# Minibinder variants against a Verrucomicrobiaceae DUF2917 protein

The target is a DUF2917 domain-containing protein from Verrucomicrobiaceae, and the sequence shown may be just one domain of it. The site is a patch of strands and loops that mixes hydrophobic and charged side chains.

Target sequence: MQIFLNRRAVASLDLTGGDRLRLTTADGAAWVTIEGSPDDSILTSSSSLEFAGPGRLVIEALESDMIVQAGSLQKRIHEPLLLVTH

Starting minibinder, 89 residues: SEEEKVIEWYNEVERLARELTTLLWPKRNESPEARRLVEPPRLPKVRFMYYLILYQENPSAVDVDTIEDYFNEFKELAEEALDYIEENQ

Co-folded model of the target and the binder:
């Protein structure tokens, strides 16, 4: 799934129990949090981030327009979510 | 040196961030003031950390004054929030 963010724009994704997501980006940087958590994560092109539900994932583009790739990490029995990494 | 100053800023940001998480975050729903104080330091901290990542990748691509500005912004806001805890013990 691709999430298109203008600079400083915010997107949210609601995760249910058992959901696991991997976030990547080819360029730019984003601030990523789970709503209600003190933890702050930074997504850059040099790293990936993994999150597990339940919770609301919040993603804010920091300095530039960017595209965030969000892919499920569920086992391959849920193959409808095909991730192309790299 | 420049690198030594950047390391000192990082260590201070980490120390203050740990105090905010340990001392203020659990109390954020106990008063409107605590709730107001927990959010403002977060964005400057994230920006400081992002520019630090860029600096580690290429020191010449990042103006150290920009790193210092976000450090100072975070520190001011974090210290304001932690002073609230001291005053309301």
């Amino acid at each position: 799934m691709q999430i298109f963010l203008n600079r400083r724009a915010v997107a949210s994704l609601d995760l249910t129990g058992g959901d696991r997501l991997r976030l990547t980006t080819a360029d730019g940087a984003a601030w990523v949090t789970i709503e209600g958590s003190p933890d702050d994560s930074i997504l850059t092109s040099s790293s990936s981030l993994e999150f597990a539900g339940p919770g609301r994932l919040v993603i804010e583009a920091l300095e530039s327009d960017m595209i965030v790739q969000a892919g499920s990490l569920q086992k391959r029995i849920h193959e409808p979510l095909l991730l192309v990494t790299h | 040196s420049e690198e030594e100053k950047v390391i000192e800023w990082y260590n201070e940001v980490e120390r203050l961030a740990r105090e905010l998480t340990t001392l203020l975050w659990p109390k954020r729903n106990e008063s409107p003031e605590a709730r107001r104080l927990v959010e403002p330091p977060r964005l400057p901290k994230v920006r400081f950390m992002y520019y630090l990542i860029l600096y580690q990748e290429n020191p010449s691509a990042v103006d150290v004054d920009t790193i210092e500005d976000y450090f100072n912004e975070f520190k001011e806001l974090a210290e304001e929030a932690l002073d609230y805890i001291e005053e309301n013990q």

The site runs from the target loop G36 to D40, across the hydrophobic W31, I42 and L62, to A29 and E63. From helix 1 of the starting binder, T21 and W25 rest on that loop. From helix 2, R42 and K45 pair with target D40, L43 and V46 lie against target W31, and R47, Y50 and Y51 gather around target E63.

All structures and binding outcomes here are computed, not measured. Each variant is made from the incumbent, meaning the best design so far, and every replacement is in the binder.

## R42A

R42A is predicted to bind much more weakly than the starting design. The arginine lies against target W31 and P38, hydrogen bonds to the backbone of S37 and D39, and forms a salt bridge with D40. Alanine has neither the reach nor the polar groups for this work, which probably explains why no reliable pose emerges.

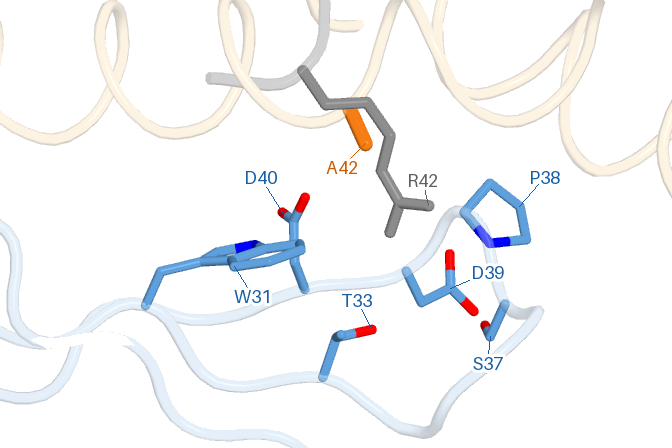
R42A beside target W31, T33 and S37 to D40, with the old side chain gray, the new one orange and target residues blue. Only one of the repeated predictions is pictured each time, with dashes for its possible hydrogen bonds; the text goes by what most predictions agree on, which may be fewer bonds.

## K45L

With K45L, predicted affinity falls sharply. The lysine rests against target D40 and pairs with its charge, whereas the leucine variant cannot be placed with confidence. A nonpolar side chain seems a poor partner for this acidic spot.

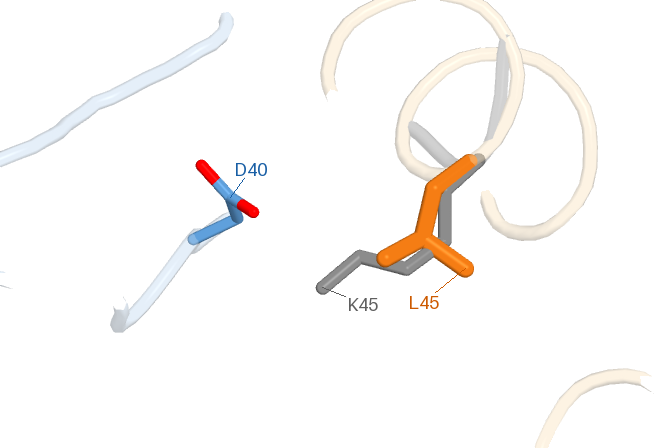
K45L overlaid on the incumbent's pose, next to target D40.

## L43A + Y50H

The pair L43A + Y50H is predicted to bind far more weakly, so the starting design remains the incumbent. Binder L43 covers part of target W31, and binder Y50 meets target A29, T44 and E63. Both replacements offer less nonpolar surface, which may be why the pose becomes uncertain, but their effects cannot be separated.

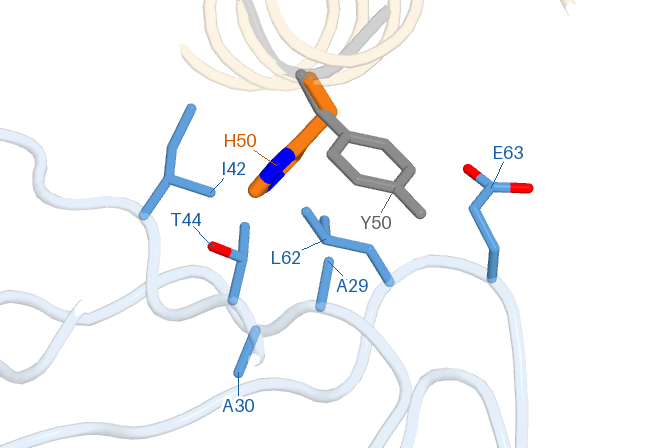
Y50H overlaid on the incumbent's pose, near target A29, T44 and E63.

## L43Q

Predicted affinity rises with L43Q, and this variant becomes the incumbent. Glutamine lies against target W31 as leucine does, and binder R47 gains a salt bridge with target E60. With target R8 and E60 nearby, the position may favor a side chain that can touch the ring while presenting a polar tip.

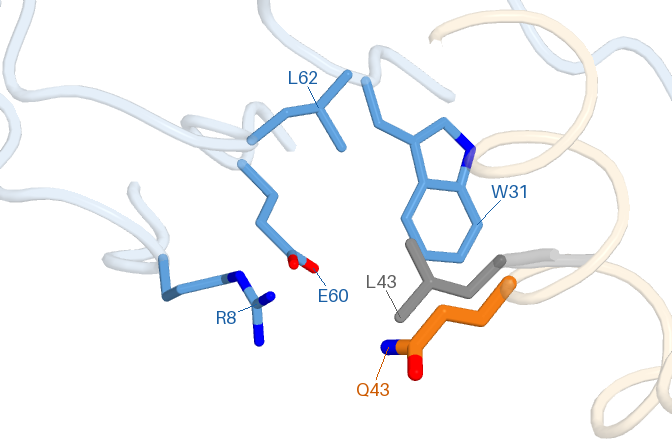
L43Q among target R8, W31, E60 and L62.

## L54K

Adding L54K makes predicted affinity fall steeply, and the variant is set aside. Binder L54 has no stable contact with the target, and the lysine variant has no dependable pose. The contacts do not explain the loss.

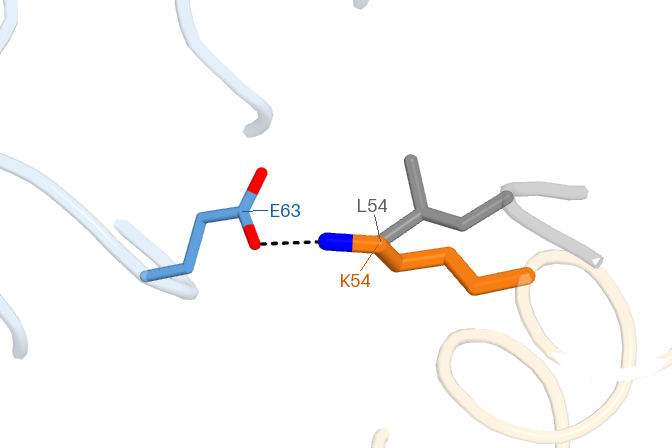
L54K near target E63.

## T21A + R47Q

T21A + R47Q is predicted to bind much more weakly than the incumbent. Alanine keeps the threonine's contact with target P38. Glutamine, however, only grazes target L62, giving up the arginine's salt bridges with target E60 and E63. Binder Y50 also loses its packing against target L62, as does binder Y51 against target E63. These losses plausibly outweigh any relief from removing a positive charge near target R8, though T21A may contribute.

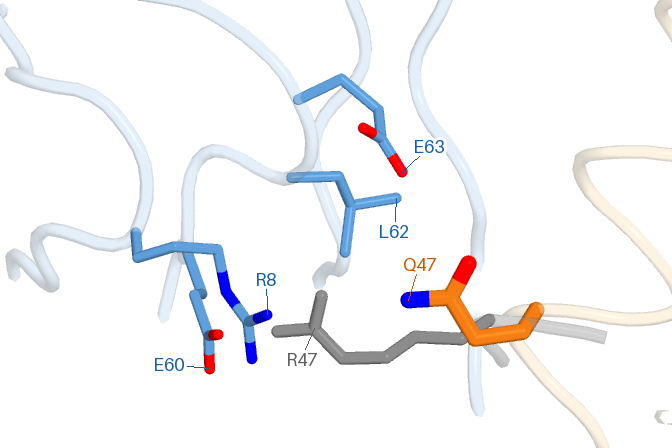
R47Q with target R8, E60, L62 and E63.

## W25I + K45H + Y51H

Predicted affinity falls a long way with W25I + K45H + Y51H. In the incumbent, binder W25 spans target G36 to P38, binder K45 pairs with target D40, and binder Y51 hydrogen bonds to target E63. The variant has no convincing pose. A smaller cover for the loop, a mostly uncharged histidine in place of lysine, and a missing hydroxyl could each be responsible.

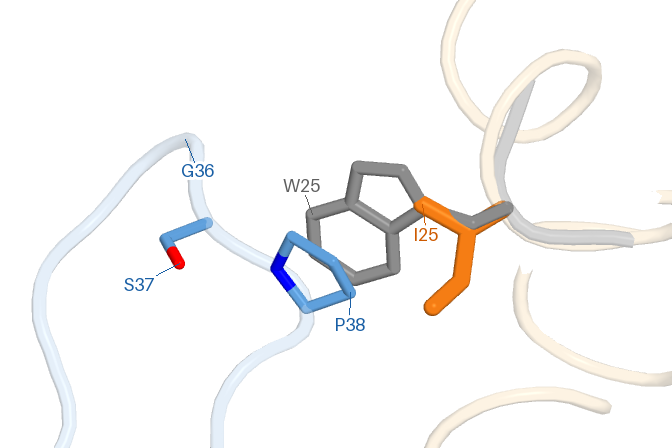
W25I overlaid on the incumbent's pose, against target G36, S37 and P38.

## Y10A + Y50L + L54K

Y10A + Y50L + L54K is predicted to bind more tightly, and all three replacements join L43Q in the incumbent. Binder position 10 makes no lasting target contact in either form. Leucine at 50 keeps the tyrosine's contacts with target A29, L62 and E63 and adds target I42, which binder M49 and I53 now also reach. Binder K54 forms a salt bridge with target E63, while binder R47 loses its bridges to target E60 and E63, and binder Y51 its packing against the latter.

Since L54K alone is harmful, its effect evidently depends on its companions. Perhaps the smaller residue at 50 lets helix 2 settle toward target I42 and positions the lysine usefully, but no variant isolates this.

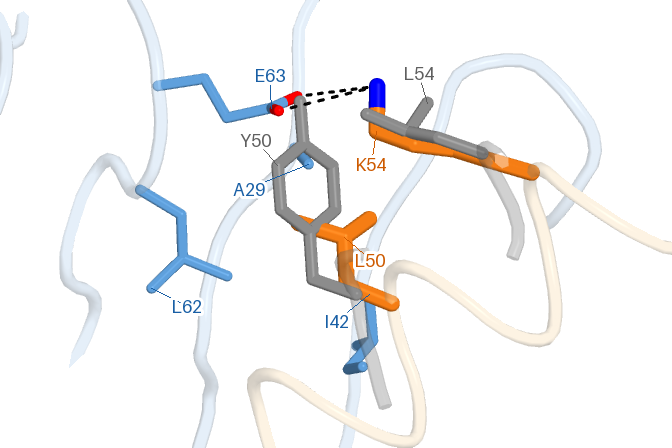
Y50L and L54K with target A29, I42, L62 and E63.

## K45L + V46P

A large fall in predicted affinity follows K45L + V46P, and the binder's placement becomes uncertain. Binder K45 supplies a salt bridge to target D40, and binder V46 nestles among target W31, D40, I42 and L62. K45L is damaging on its own, and proline, lacking a backbone NH, may also distort helix 2.

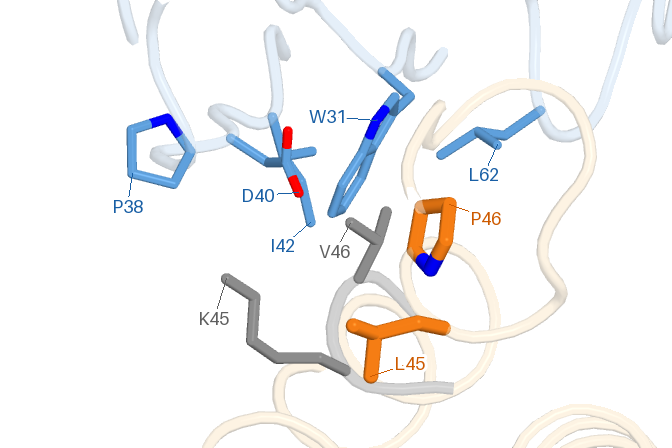
V46P and K45L near target W31, D40, I42 and L62.

## R28I + R47K + L50I

The variant R28I + R47K + L50I is predicted to bind far more weakly. In the incumbent, binder R28 just brushes target G36, binder R47 hydrogen bonds to the backbone of target L62, and binder L50 fits among target A29, I42, L62 and E63. No trustworthy pose remains. The replacements at 47 and 50 preserve charge and hydrophobicity, so shape may matter there, although R28I cannot be excluded.

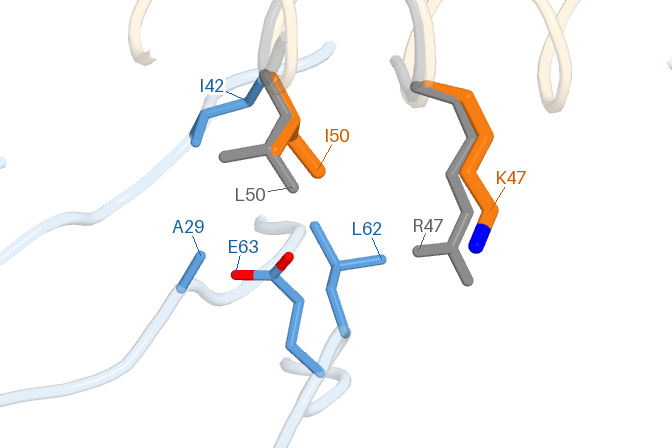
L50I and R47K overlaid on the incumbent's pose, with target A29, I42, L62 and E63.

## M49W + L50M

With M49W + L50M, predicted affinity falls heavily. Binder M49, L50 and I53 all press against target I42 in the incumbent. In the variant the tryptophan hardly reaches it, the new methionine touches only target A29 and L62, and binder I53 loses its contact. Uncovering target I42 is a likely cause, whichever replacement brings it about.

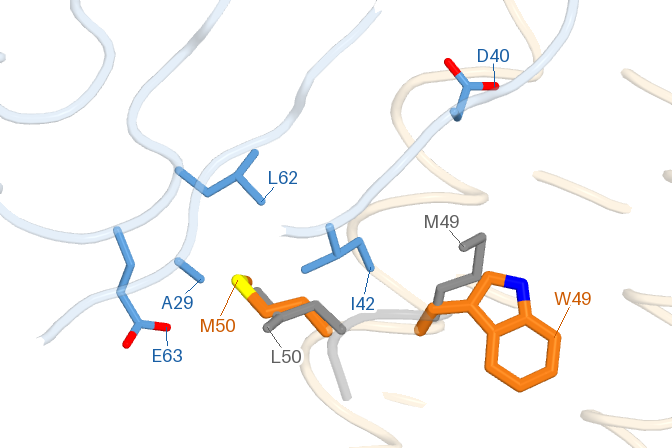
L50M and M49W near target A29, I42 and L62.

## R28G + K45P

R28G + K45P is predicted to bind much more weakly and yields no reliable pose. It replaces the arginine that skims target G36 and the lysine that pairs with target D40. The lost salt bridge would fit the other results at binder position 45, and both glycine and proline tend to destabilize helices.

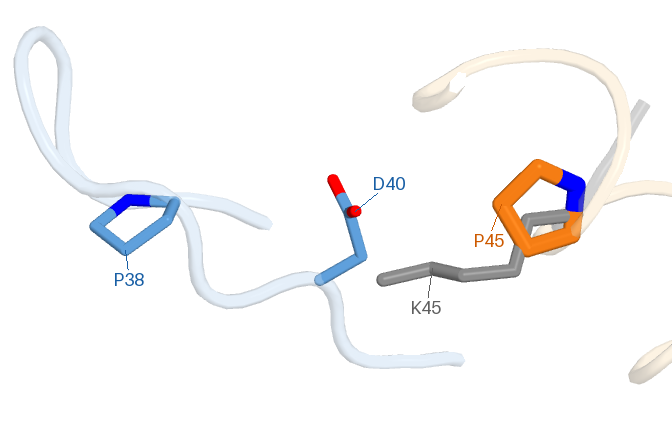
K45P overlaid on the incumbent's pose, beside target P38 and D40.

## Q43E + M49K

Q43E + M49K brings a rise in predicted affinity, and both replacements are carried forward. Glutamate keeps the glutamine's contact with target W31 and adds a salt bridge with target R8. Lysine at 49 makes only glancing contact with target I42, and binder V46 and L50 both let go of target L62. The new charge pair plausibly outweighs the lost packing, though neither replacement is tested alone.

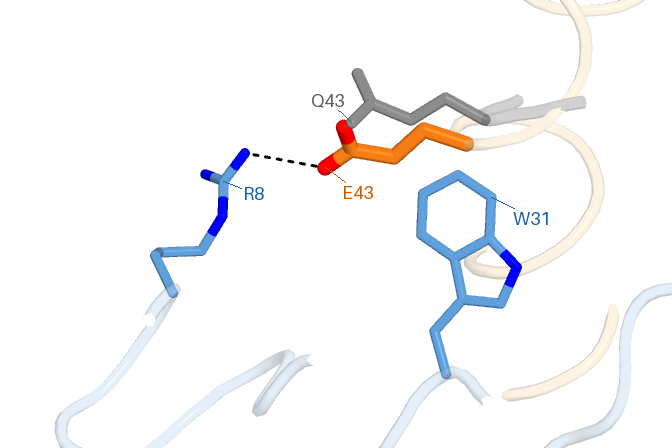
Q43E with target R8 and W31.

## E39M + L50V

Against the new incumbent, E39M + L50V is predicted to bind far more weakly. Binder position 39 has no persistent target contact before or after. Valine at 50 still touches target A29 and I42 but no longer E63, and hydrogen bonds from binder Y51 to target E63 and from binder E57 to target S46 disappear. Added packing by binder R42 and K49 does not compensate. Valine may be too short to seat this end of the helix.

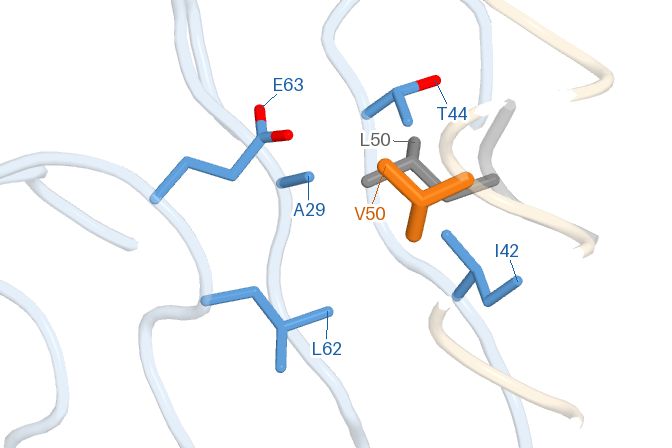
L50V among target A29, I42, T44, L62 and E63.

## R18K

Predicted affinity is essentially unchanged by R18K, and the incumbent keeps its arginine. Neither side chain engages the target consistently, and both are positive, which fits the neutral result.

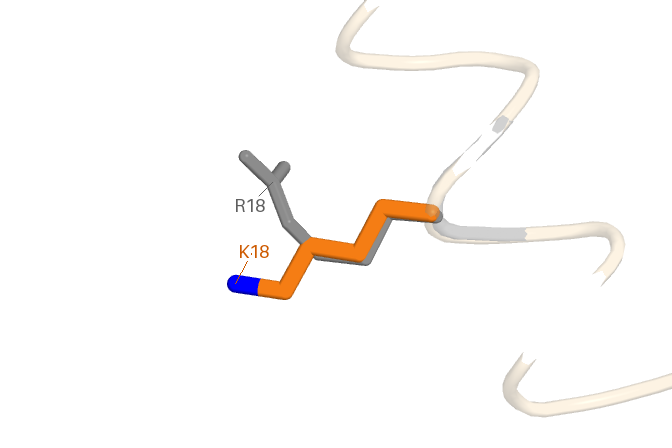
R18K, with no target residue close enough to be drawn.

## T22D + P41L + N58D

For T22D + P41L + N58D, predicted affinity falls sharply. None of these positions holds a steady target contact in either design, yet binder R42 shifts. It leaves target P38 and the backbone of S37 and D39, pairing with target E60 close to the like charge of target R8. Binder V46 regains target L62. The harm may therefore be indirect, perhaps from replacing the proline next to binder R42.

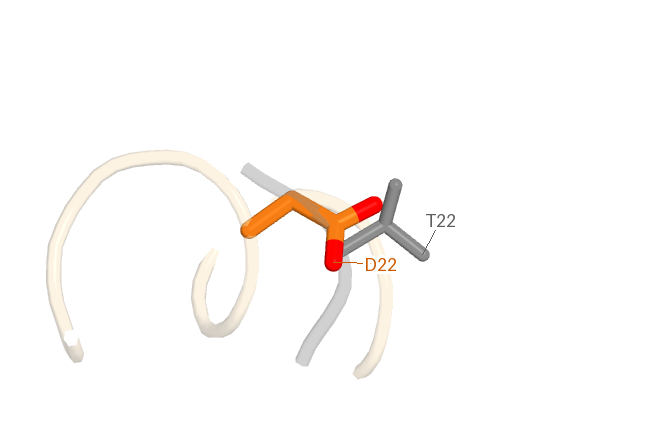
T22D, with no target residue near enough to show.

## W25K + L50A + K54Y

W25K + L50A + K54Y is predicted to bind much more weakly, with no well-defined pose. It removes the tryptophan covering target G36 to P38, trims the leucine lying against target A29, I42 and E63, and takes away the charge paired with target E63. Any of these could account for the result.

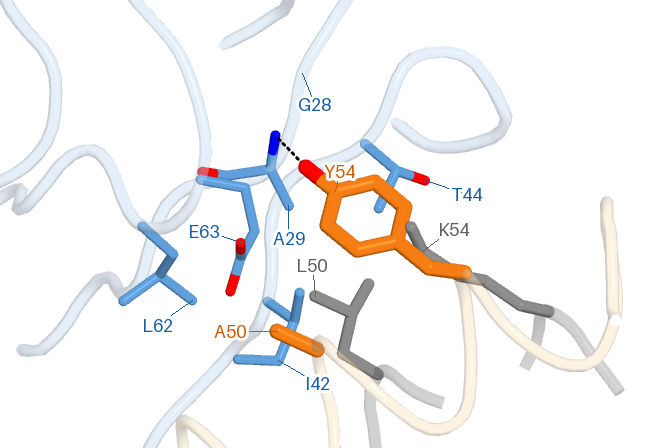
L50A and K54Y near target A29, I42, L62 and E63.

## V13L + T21I

Predicted affinity falls steeply with V13L + T21I. Binder position 13 makes no stable target contact either way, and isoleucine at 21 touches target P38 just as threonine does. The contacts leave this result unexplained.

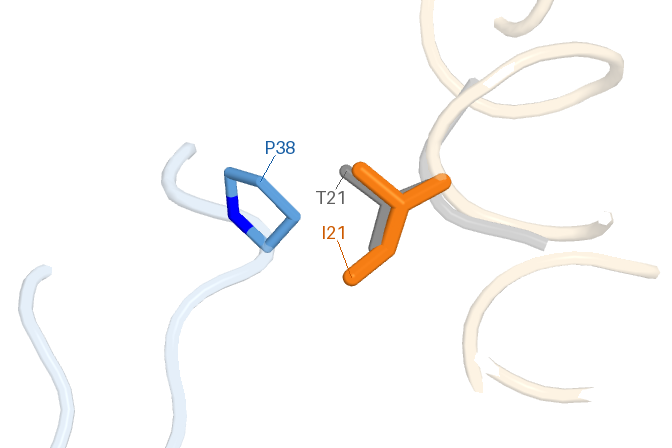
T21I beside target P38.

## W25Y + E43G + V46I

The combination W25Y + E43G + V46I is predicted to bind far more weakly. Tyrosine stays on target S37 and P38 and hydrogen bonds to the backbone of G36, but glycine abandons target R8 and W31, and isoleucine misses target I42. Binder R42, R47 and L50 also lose contacts with target W31, L62 and A29, respectively. New hydrogen bonds from binder K45 and K49 to the target backbone apparently cannot offset such widespread losses.

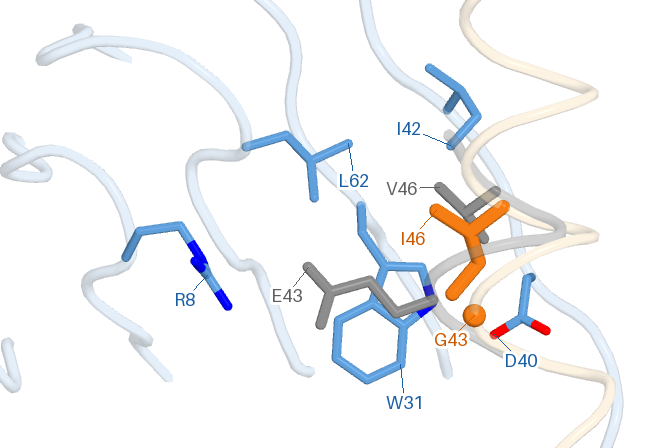
V46I and E43G with target R8, W31, D40, I42 and L62.

## The resulting design

The best design overall carries Y10A + L43E + M49K + Y50L + L54K. It is predicted to bind far more tightly than the start, and its interface is modelled with confidence.

Final sequence: SEEEKVIEWANEVERLARELTTLLWPKRNESPEARRLVEPPREPKVRFKLYLIKYQENPSAVDVDTIEDYFNEFKELAEEALDYIEENQ

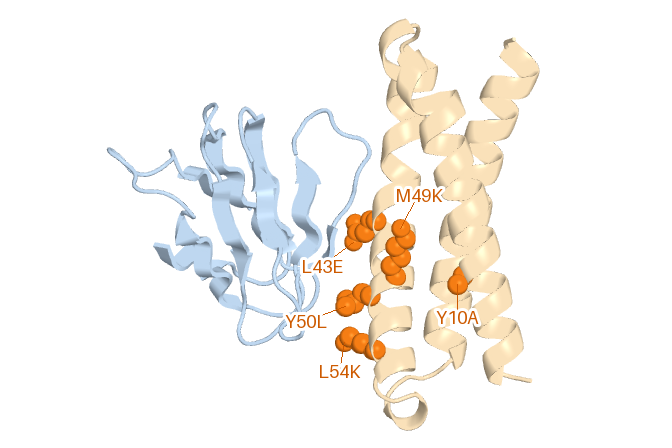
The whole final complex, with the target pale blue, the binder pale orange and side chains that differ from the start as orange spheres.

## What this target wants from a binder

The predictions favor positive side chains facing the target's acidic loop. Binder R42 holds the loop backbone and shares target D40 with binder K45, and replacing either alone with a nonpolar residue sharply lowers predicted affinity. Binder T21 and W25 cover the same loop around target P38, although the support for keeping them comes only from combined replacements.

Along helix 2, the predictions favor a polar side chain at 43 that can lie on target W31, with glutamate also reaching target R8. Valine at 46, leucine at 50 and isoleucine at 53 cover target I42. Lysine at 54 pairs with target E63, but is favored only in the company of Y10A and Y50L. Hydrogen bonds from binder R47, Y51 and E57 to the target's L62 backbone, E63 and S46 complete the interface.

The predictions disfavor variants that strip these charges, put proline or glycine into the contact stretch of helix 2, or exchange binder L50 for isoleucine, methionine, valine or alanine, though the proline, glycine and position 50 replacements all come with others. Positions that do not touch the target also call for care, since changing them can draw binder R42 off its loop.